An arginine stands out from one helix of the target, a DinB-like domain-containing protein from Bacillales, at a site it shares with a second arginine, several tyrosines and a long loop. The binder is a 65-residue minibinder. All structures and binding effects here are model predictions, and experiments could show otherwise.

Target sequence: MSVKELILLQLGVIHNQKSWFVPLTHALENVSEHEAKWTPNDESNSIWGIVNHLIFYNFRYLERFKNSHTTFEPIDSIAHTFERETTSWAETRNHIDQLLSEWREAVQKSELEDFSEAVTEYLTLLTLHNAYHIGQIVTIRKQQGTWPTELGVR

Starting binder sequence: SLIEALERDPFVTPDDRMIILDAKFDALDLAAGRNSGASPEEIEELERNIEASLEIARRRIAARQ

Here is the predicted structure of the unmutated complex.
């Protein structure tokens, strides 16, 4: 298995392909705006906040992957990456779905030479980061009582 | 390098590493850009953002010592 094939597998199982854990598409299925805003306490991130955070990092690194001279203003607060923009929950959910589709397309179109040690490292860290937050989303849905038993994974 | 030193600092946190990672990628793009004909504006912007990101990370780490 090439590095490209490995990364495509990871992006797929994070996005919408079933595996050992539910993908993001299934974790967010039927989540209402009210449920997306919900937190168990003031110190916790909501589902919406977590998806904002995923959008922030997946977009930032996708643009660097696609365009080798892309740079962004420095991150001065990681906490601010969870904050809601002026968009709706429906728009936010569609945005992360589209963004992960764009990631898979970008990697699919890449050559093996594009996977330097550095690129491979950040793709590995990014995909693990995505999976970590999917676990948090599933946990929040269990805490609020909206996790469908038919999806099953603990 | 300065990036490596900050990544290994005993007071670094995961949040600090996310900031340092941005600088790490800008540094890689800077090196590639010098070899591949990046514009002077692109080079200057990369240099500015690297310096700013590393200073943010350094200040955050220092605040915990």
């Amino acid at each position: 298995m090439s590095v490209k094939e490995l990364i495509l597998l990871q992006l797929g199982v994070i996005h919408n392909q079933k595996s050992w854990f539910v993908p993001l598409t299934h974790a967010l299925e039927n989540v209402s705006e009210h449920e997306a805003k919900w937190t168990p306490n003031d110190e916790s991130n909501s589902i919406w906040g977590i998806v904002n955070h995923l959008i922030f990092y997946n977009f930032r690194y996708l643009e660097r992957f696609k365009n080798s001279h892309t740079t962004f203003e420095p991150i001065d607060s990681i906490a601010h990456t969870f904050e809601r923009e002026t968009t709706s929950w429906a728009e936010t959910r569609n945005h992360i779905d589209q963004l992960l589709s764009e990631w898979r397309e970008a990697v699919q179109k890449s050559e093996l030479e594009d996977f330097s040690e550095a690129v491979t490292e950040y793709l590995t860290l990014l995909t693990l980061h995505n999976a970590y937050h999917i676990g948090q989303i599933v946990t929040i849905r269990k805490q609020q009582g909206t996790w469908p038993t038919e999806l099953g994974v603990r | 390098s300065l990036i490596e030193a900050l990544e290994r600092d005993p007071f670094v946190t995961p949040d600090d590493r996310m900031i340092i990672l941005d600088a790490k990628f800008d540094a890689l793009d800077l090196a590639a850009g010098r070899n591949s004909g990046a514009s002077p504006e692109e080079i200057e912007e990369l240099e500015r953002n690297i310096e700013a990101s590393l200073e943010i990370a350094r200040r955050r780490i220092a605040a915990r010592q």

At the start, the binder's second helix lies against the target's R60, Y61, R64 and Y122, while its third follows the target loop from H69 to D76. Each mutant is compared with the parent, the best design up to that point.

With F to Y at position 25, the complex is predicted to form more readily. The binder's F25, in helix 2, packs against the target's Y61 and Y122. Tyrosine keeps both contacts, adds packing against R64 and E121, and hydrogen-bonds to E121. The new hydroxyl probably supplies a polar anchor without sacrificing the ring's fit. This mutant becomes the parent.

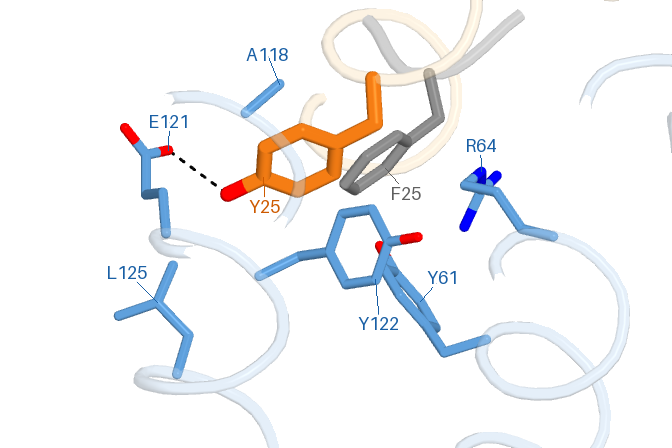
F to Y at position 25, with the old side chain gray, the new one orange, and target residues including Y61, E121 and Y122 blue. Here and below, any dashes link polar atoms that lie close in one sampled model; the discussion ignores those that don't recur across predictions.

With E to R at position 45, engagement with the target likely fades. In helix 3, both side chains pack against the target's T71, and arginine also hydrogen-bonds to it. However, the binder's N49 loses its own bond to T71, and its A38 leaves the target's H69. Contacts form elsewhere too, so the cause is unclear. The parent stays.

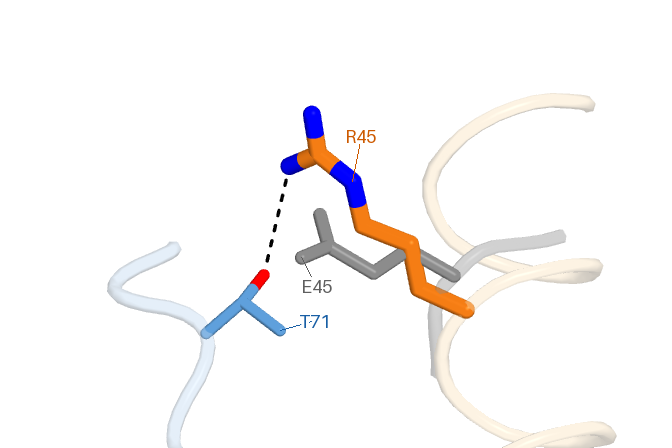
E to R at position 45, beside the target's T71.

E to D at position 45 leaves predicted binding about the same, and is not kept. The shorter acid only grazes the target's T71, and the binder's N49 again loses its bond there. Neither contact therefore seems essential, and the arginine's cost may lie in its charge or bulk.

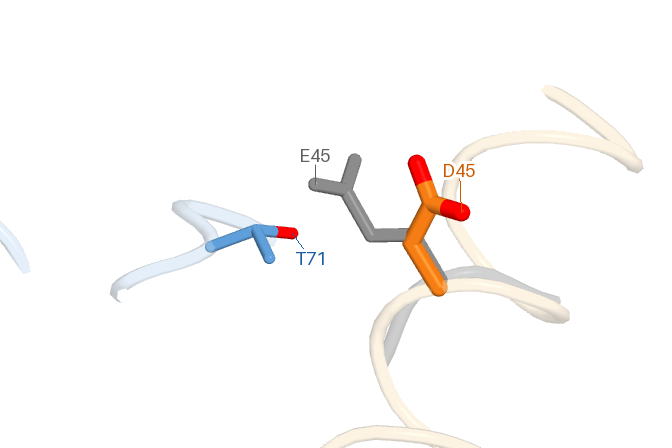
E to D at position 45, beside the target's T71.

Computed binding is essentially unaltered by E to D at position 42. This helix 3 residue goes from brushing the target's H69 to packing against it, while the binder's Y25 loses its packing with E121. Either acid appears adequate, and the parent is retained.

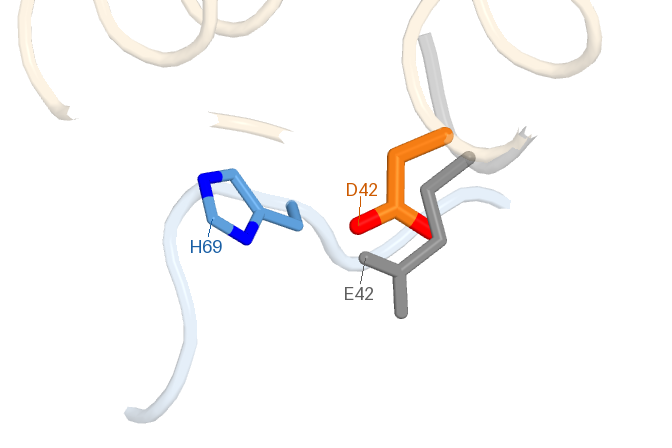
E to D at position 42, near the target's H69.

The mutant combining D to N at position 22 with Y to Q at position 25 probably binds far more loosely than the parent. No reliable bound arrangement emerges, so its contacts cannot be read. In the parent, D22 forms salt bridges with the target's R60 and R64 and hydrogen-bonds to Y61. Removing both that charge and the ring at position 25 plausibly strips the interface of its core, although the two effects cannot be separated. Both mutations are dropped.

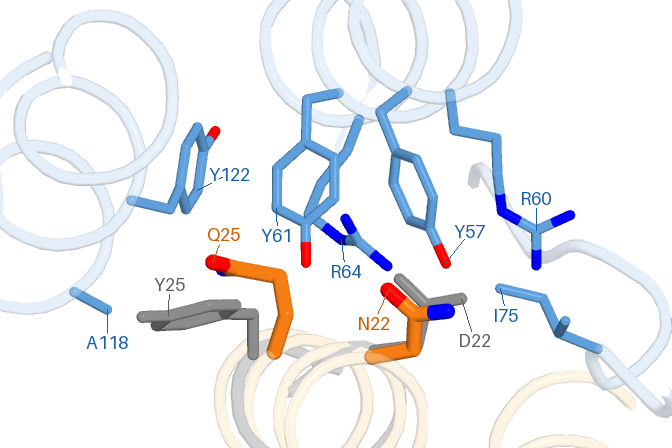
D to N at position 22 and Y to Q at position 25, laid onto the parent's pose near the target's R60, Y61, R64 and Y122.

D to E at position 15 renders the binder about equally potent in the prediction. Both acids pack against the target's I78 from helix 2, suggesting that side-chain length matters little here. The parent is unchanged.

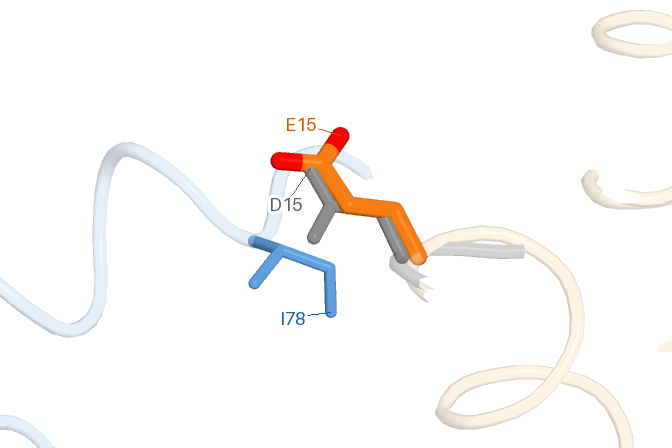
D to E at position 15, next to the target's I78.

Upon G to S at position 37 and A to S at position 38, the modelled complex forms more readily. These binder loop residues give up their contacts with the target's H69, and S38 only skims T70. Elsewhere, the binder's D26 gains a hydrogen bond to H69 and its R34 one to the backbone of F65, while bonds to Y61 and T71 disappear. The serines may act indirectly by reshaping the loop, but neither can be credited alone. Both are carried forward.

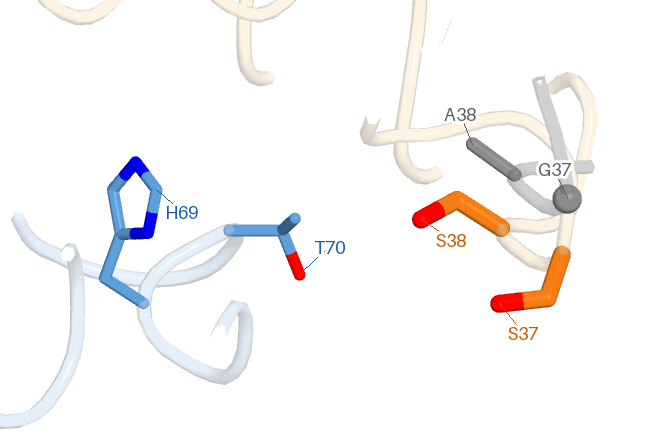
G to S at position 37 and A to S at position 38, near the target's H69 and T70.

With D to E at position 22, engagement likely remains steady. Glutamate preserves the salt bridges to the target's R60 and R64 and hydrogen-bonds to Y61. The long, flexible arginines seem able to accommodate either acid. The parent keeps aspartate.

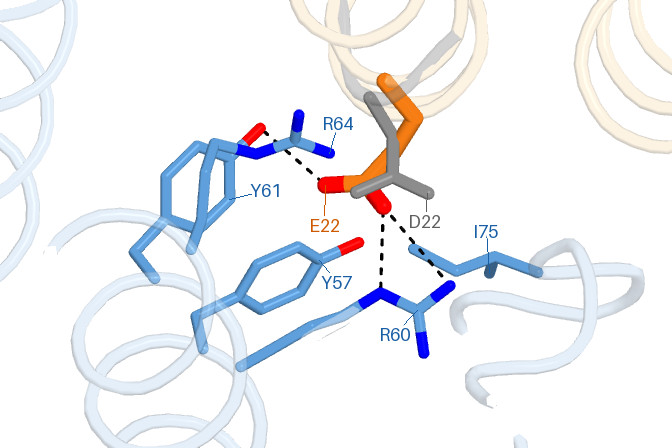
D to E at position 22, facing the target's R60, Y61 and R64.

D to H at position 29 makes the binder bind much worse in the model, and is discarded. The helix 2 aspartate hydrogen-bonds to the target's H69, whereas histidine packs against R64. The binder's D22, D26 and R34 each lose a hydrogen bond as well. A bulkier, largely neutral ring probably disturbs a polar network that suits a small acid.

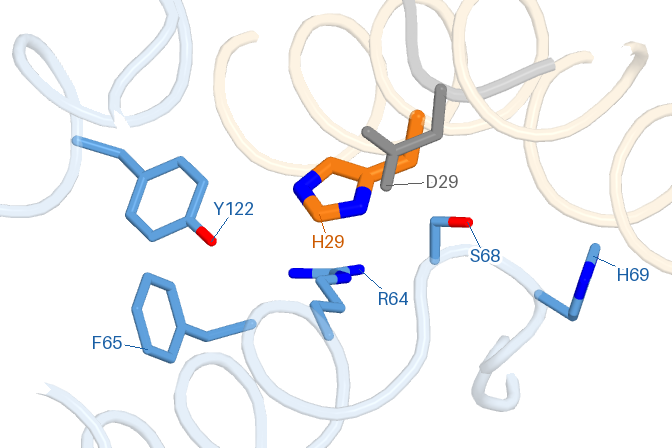
D to H at position 29, among target residues including R64, S68 and H69.

Much weaker binding is computed for Y to N at position 25 together with D to Y at position 26. N25 hydrogen-bonds to the target's Y61 but no longer touches E121 or Y122. Y26 packs against the target's P74, giving up the aspartate's salt bridge to R64 and bond to H69. The binder also shifts on the target. Losing the ring, the charge or both could be responsible, and the parent stands.

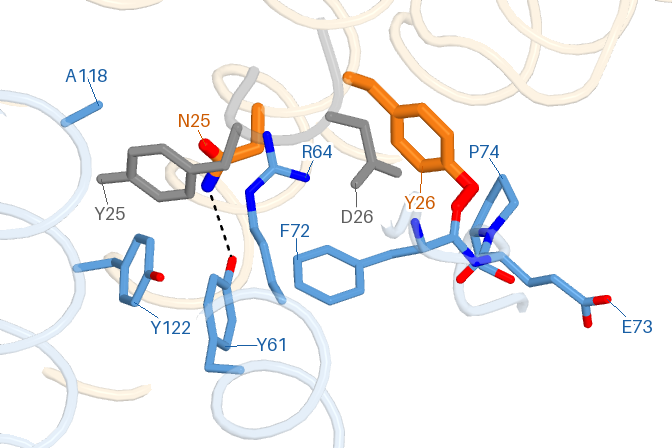
Y to N at position 25 and D to Y at position 26, with the target's Y61, R64, P74 and Y122.

The mutant with L to M at position 28 and A to V at position 52 is probably indistinguishable from the parent in binding. M28 in helix 2 packs against the target's A118, and V52 in helix 3 against P74, where the old residues made only glancing contact. The added hydrophobic contact brings no evident benefit and is not adopted.

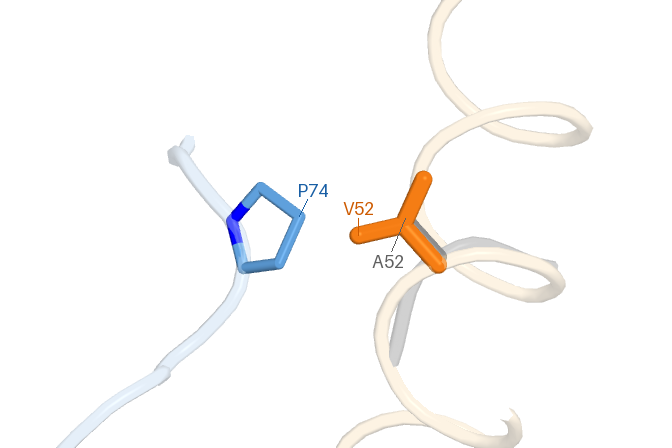
A to V at position 52, against the target's P74.

E to S at position 45 renders the binder less potent in the prediction, so glutamate stays. Serine has no stable target contact, and the binder's M18, I19 and D26 each lose an interaction. Because glutamate sits near the target's like-charged E73, local contacts do not explain the result. Across the substitutions tried here, only the acid holds level with its parent.

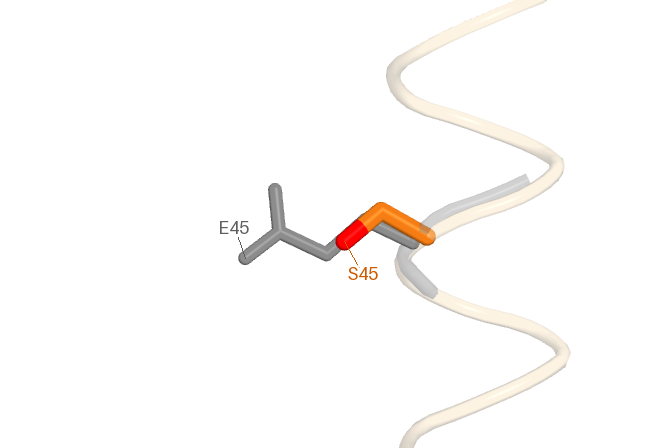
E to S at position 45, with the old binder laid onto the new pose and no target residue close enough to draw.

Upon K to A at position 24, the complex is expected to form less readily. The helix 2 lysine makes a salt bridge with the target's E121, which alanine cannot reach. New packing by the binder's I3 against E121 and L125 apparently fails to replace that charge pair, and lysine is retained.

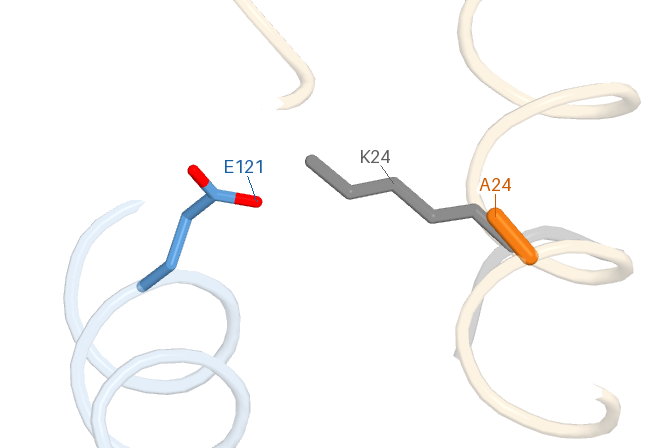
K to A at position 24, opposite the target's E121.

With I to L at position 19, engagement likely weakens. Isoleucine in helix 2 packs against the target's I75 and I78, while leucine meets P74 instead, and the binder's neighboring M18 leaves H53 and H129. The branching of the side chain seems to matter for this hydrophobic patch. The mutation is dropped.

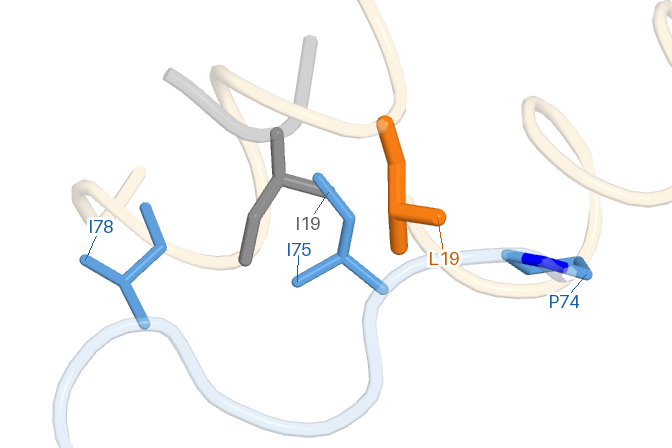
I to L at position 19, beside the target's P74, I75 and I78.

L to H at position 21 is predicted to make the binder bind better. Leucine in helix 2 lightly touches the target's Y61, E121 and L125, and histidine just as lightly touches Y61 and L125. Some contacts elsewhere are lost, so the modelled interface offers no clear reason for the gain. This mutant becomes the parent.

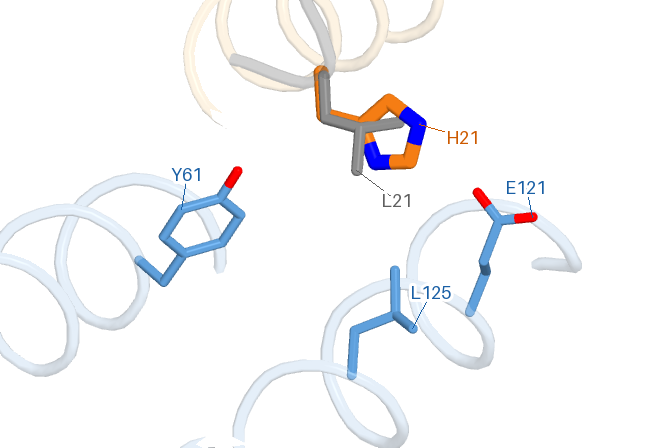
L to H at position 21, near the target's Y61, E121 and L125.

Computed binding is about the same after S to G at position 37 and S to E at position 38. G37 has no lasting target contact. E38 packs against the target's T70 in place of serine's hydrogen bond to H69, and the binder's D26 regains a bond to H69. The loop evidently tolerates more than one sequence, and the parent is kept.

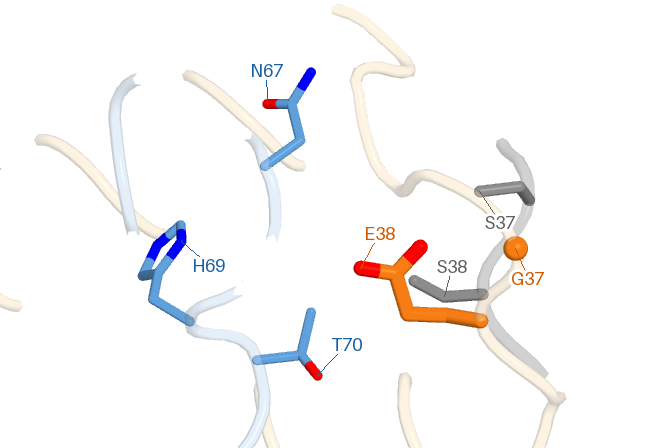
S to G at position 37 and S to E at position 38, near the target's N67, H69 and T70.

The best design overall carries L to H at position 21, F to Y at position 25, G to S at position 37 and A to S at position 38. It is predicted to bind far better than the starting design, with a confidently modelled interface.

Final binder sequence: SLIEALERDPFVTPDDRMIIHDAKYDALDLAAGRNSSSSPEEIEELERNIEASLEIARRRIAARQ

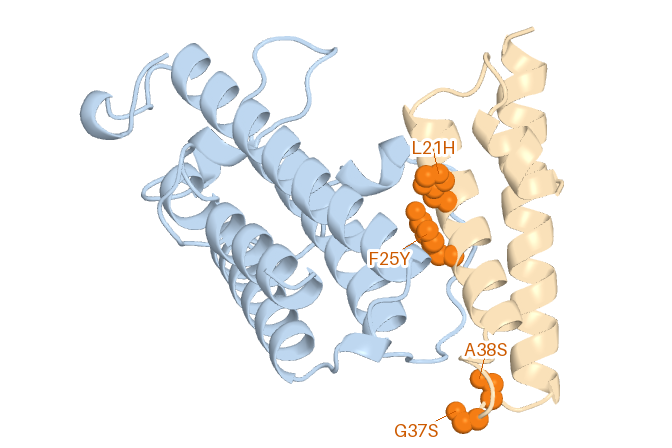
The final complex, with the target pale blue, the binder pale orange and side chains that differ from the start as orange spheres.

For this target, the predictions favor an interface carried by the binder's helix 2. Y25 lies against the target's Y61 and Y122 and hydrogen-bonds to E121, which also pairs with the binder's K24. An acid of either length at position 22 meets the target's R60 and R64, supported by aspartates at 26 and 29, while isoleucine at 19 fits against I78. Histidine at 21, the serine pair at 37 and 38, and an acid at 45 are also favored, for less certain reasons.

The predictions argue against removing the ring at 25 together with a neighboring acid, and against histidine at 29, alanine at 24, leucine at 19, and arginine or serine at 45. Swapping acids at 15 or 42, or adding hydrophobic contact at 28 and 52, is expected to make little difference.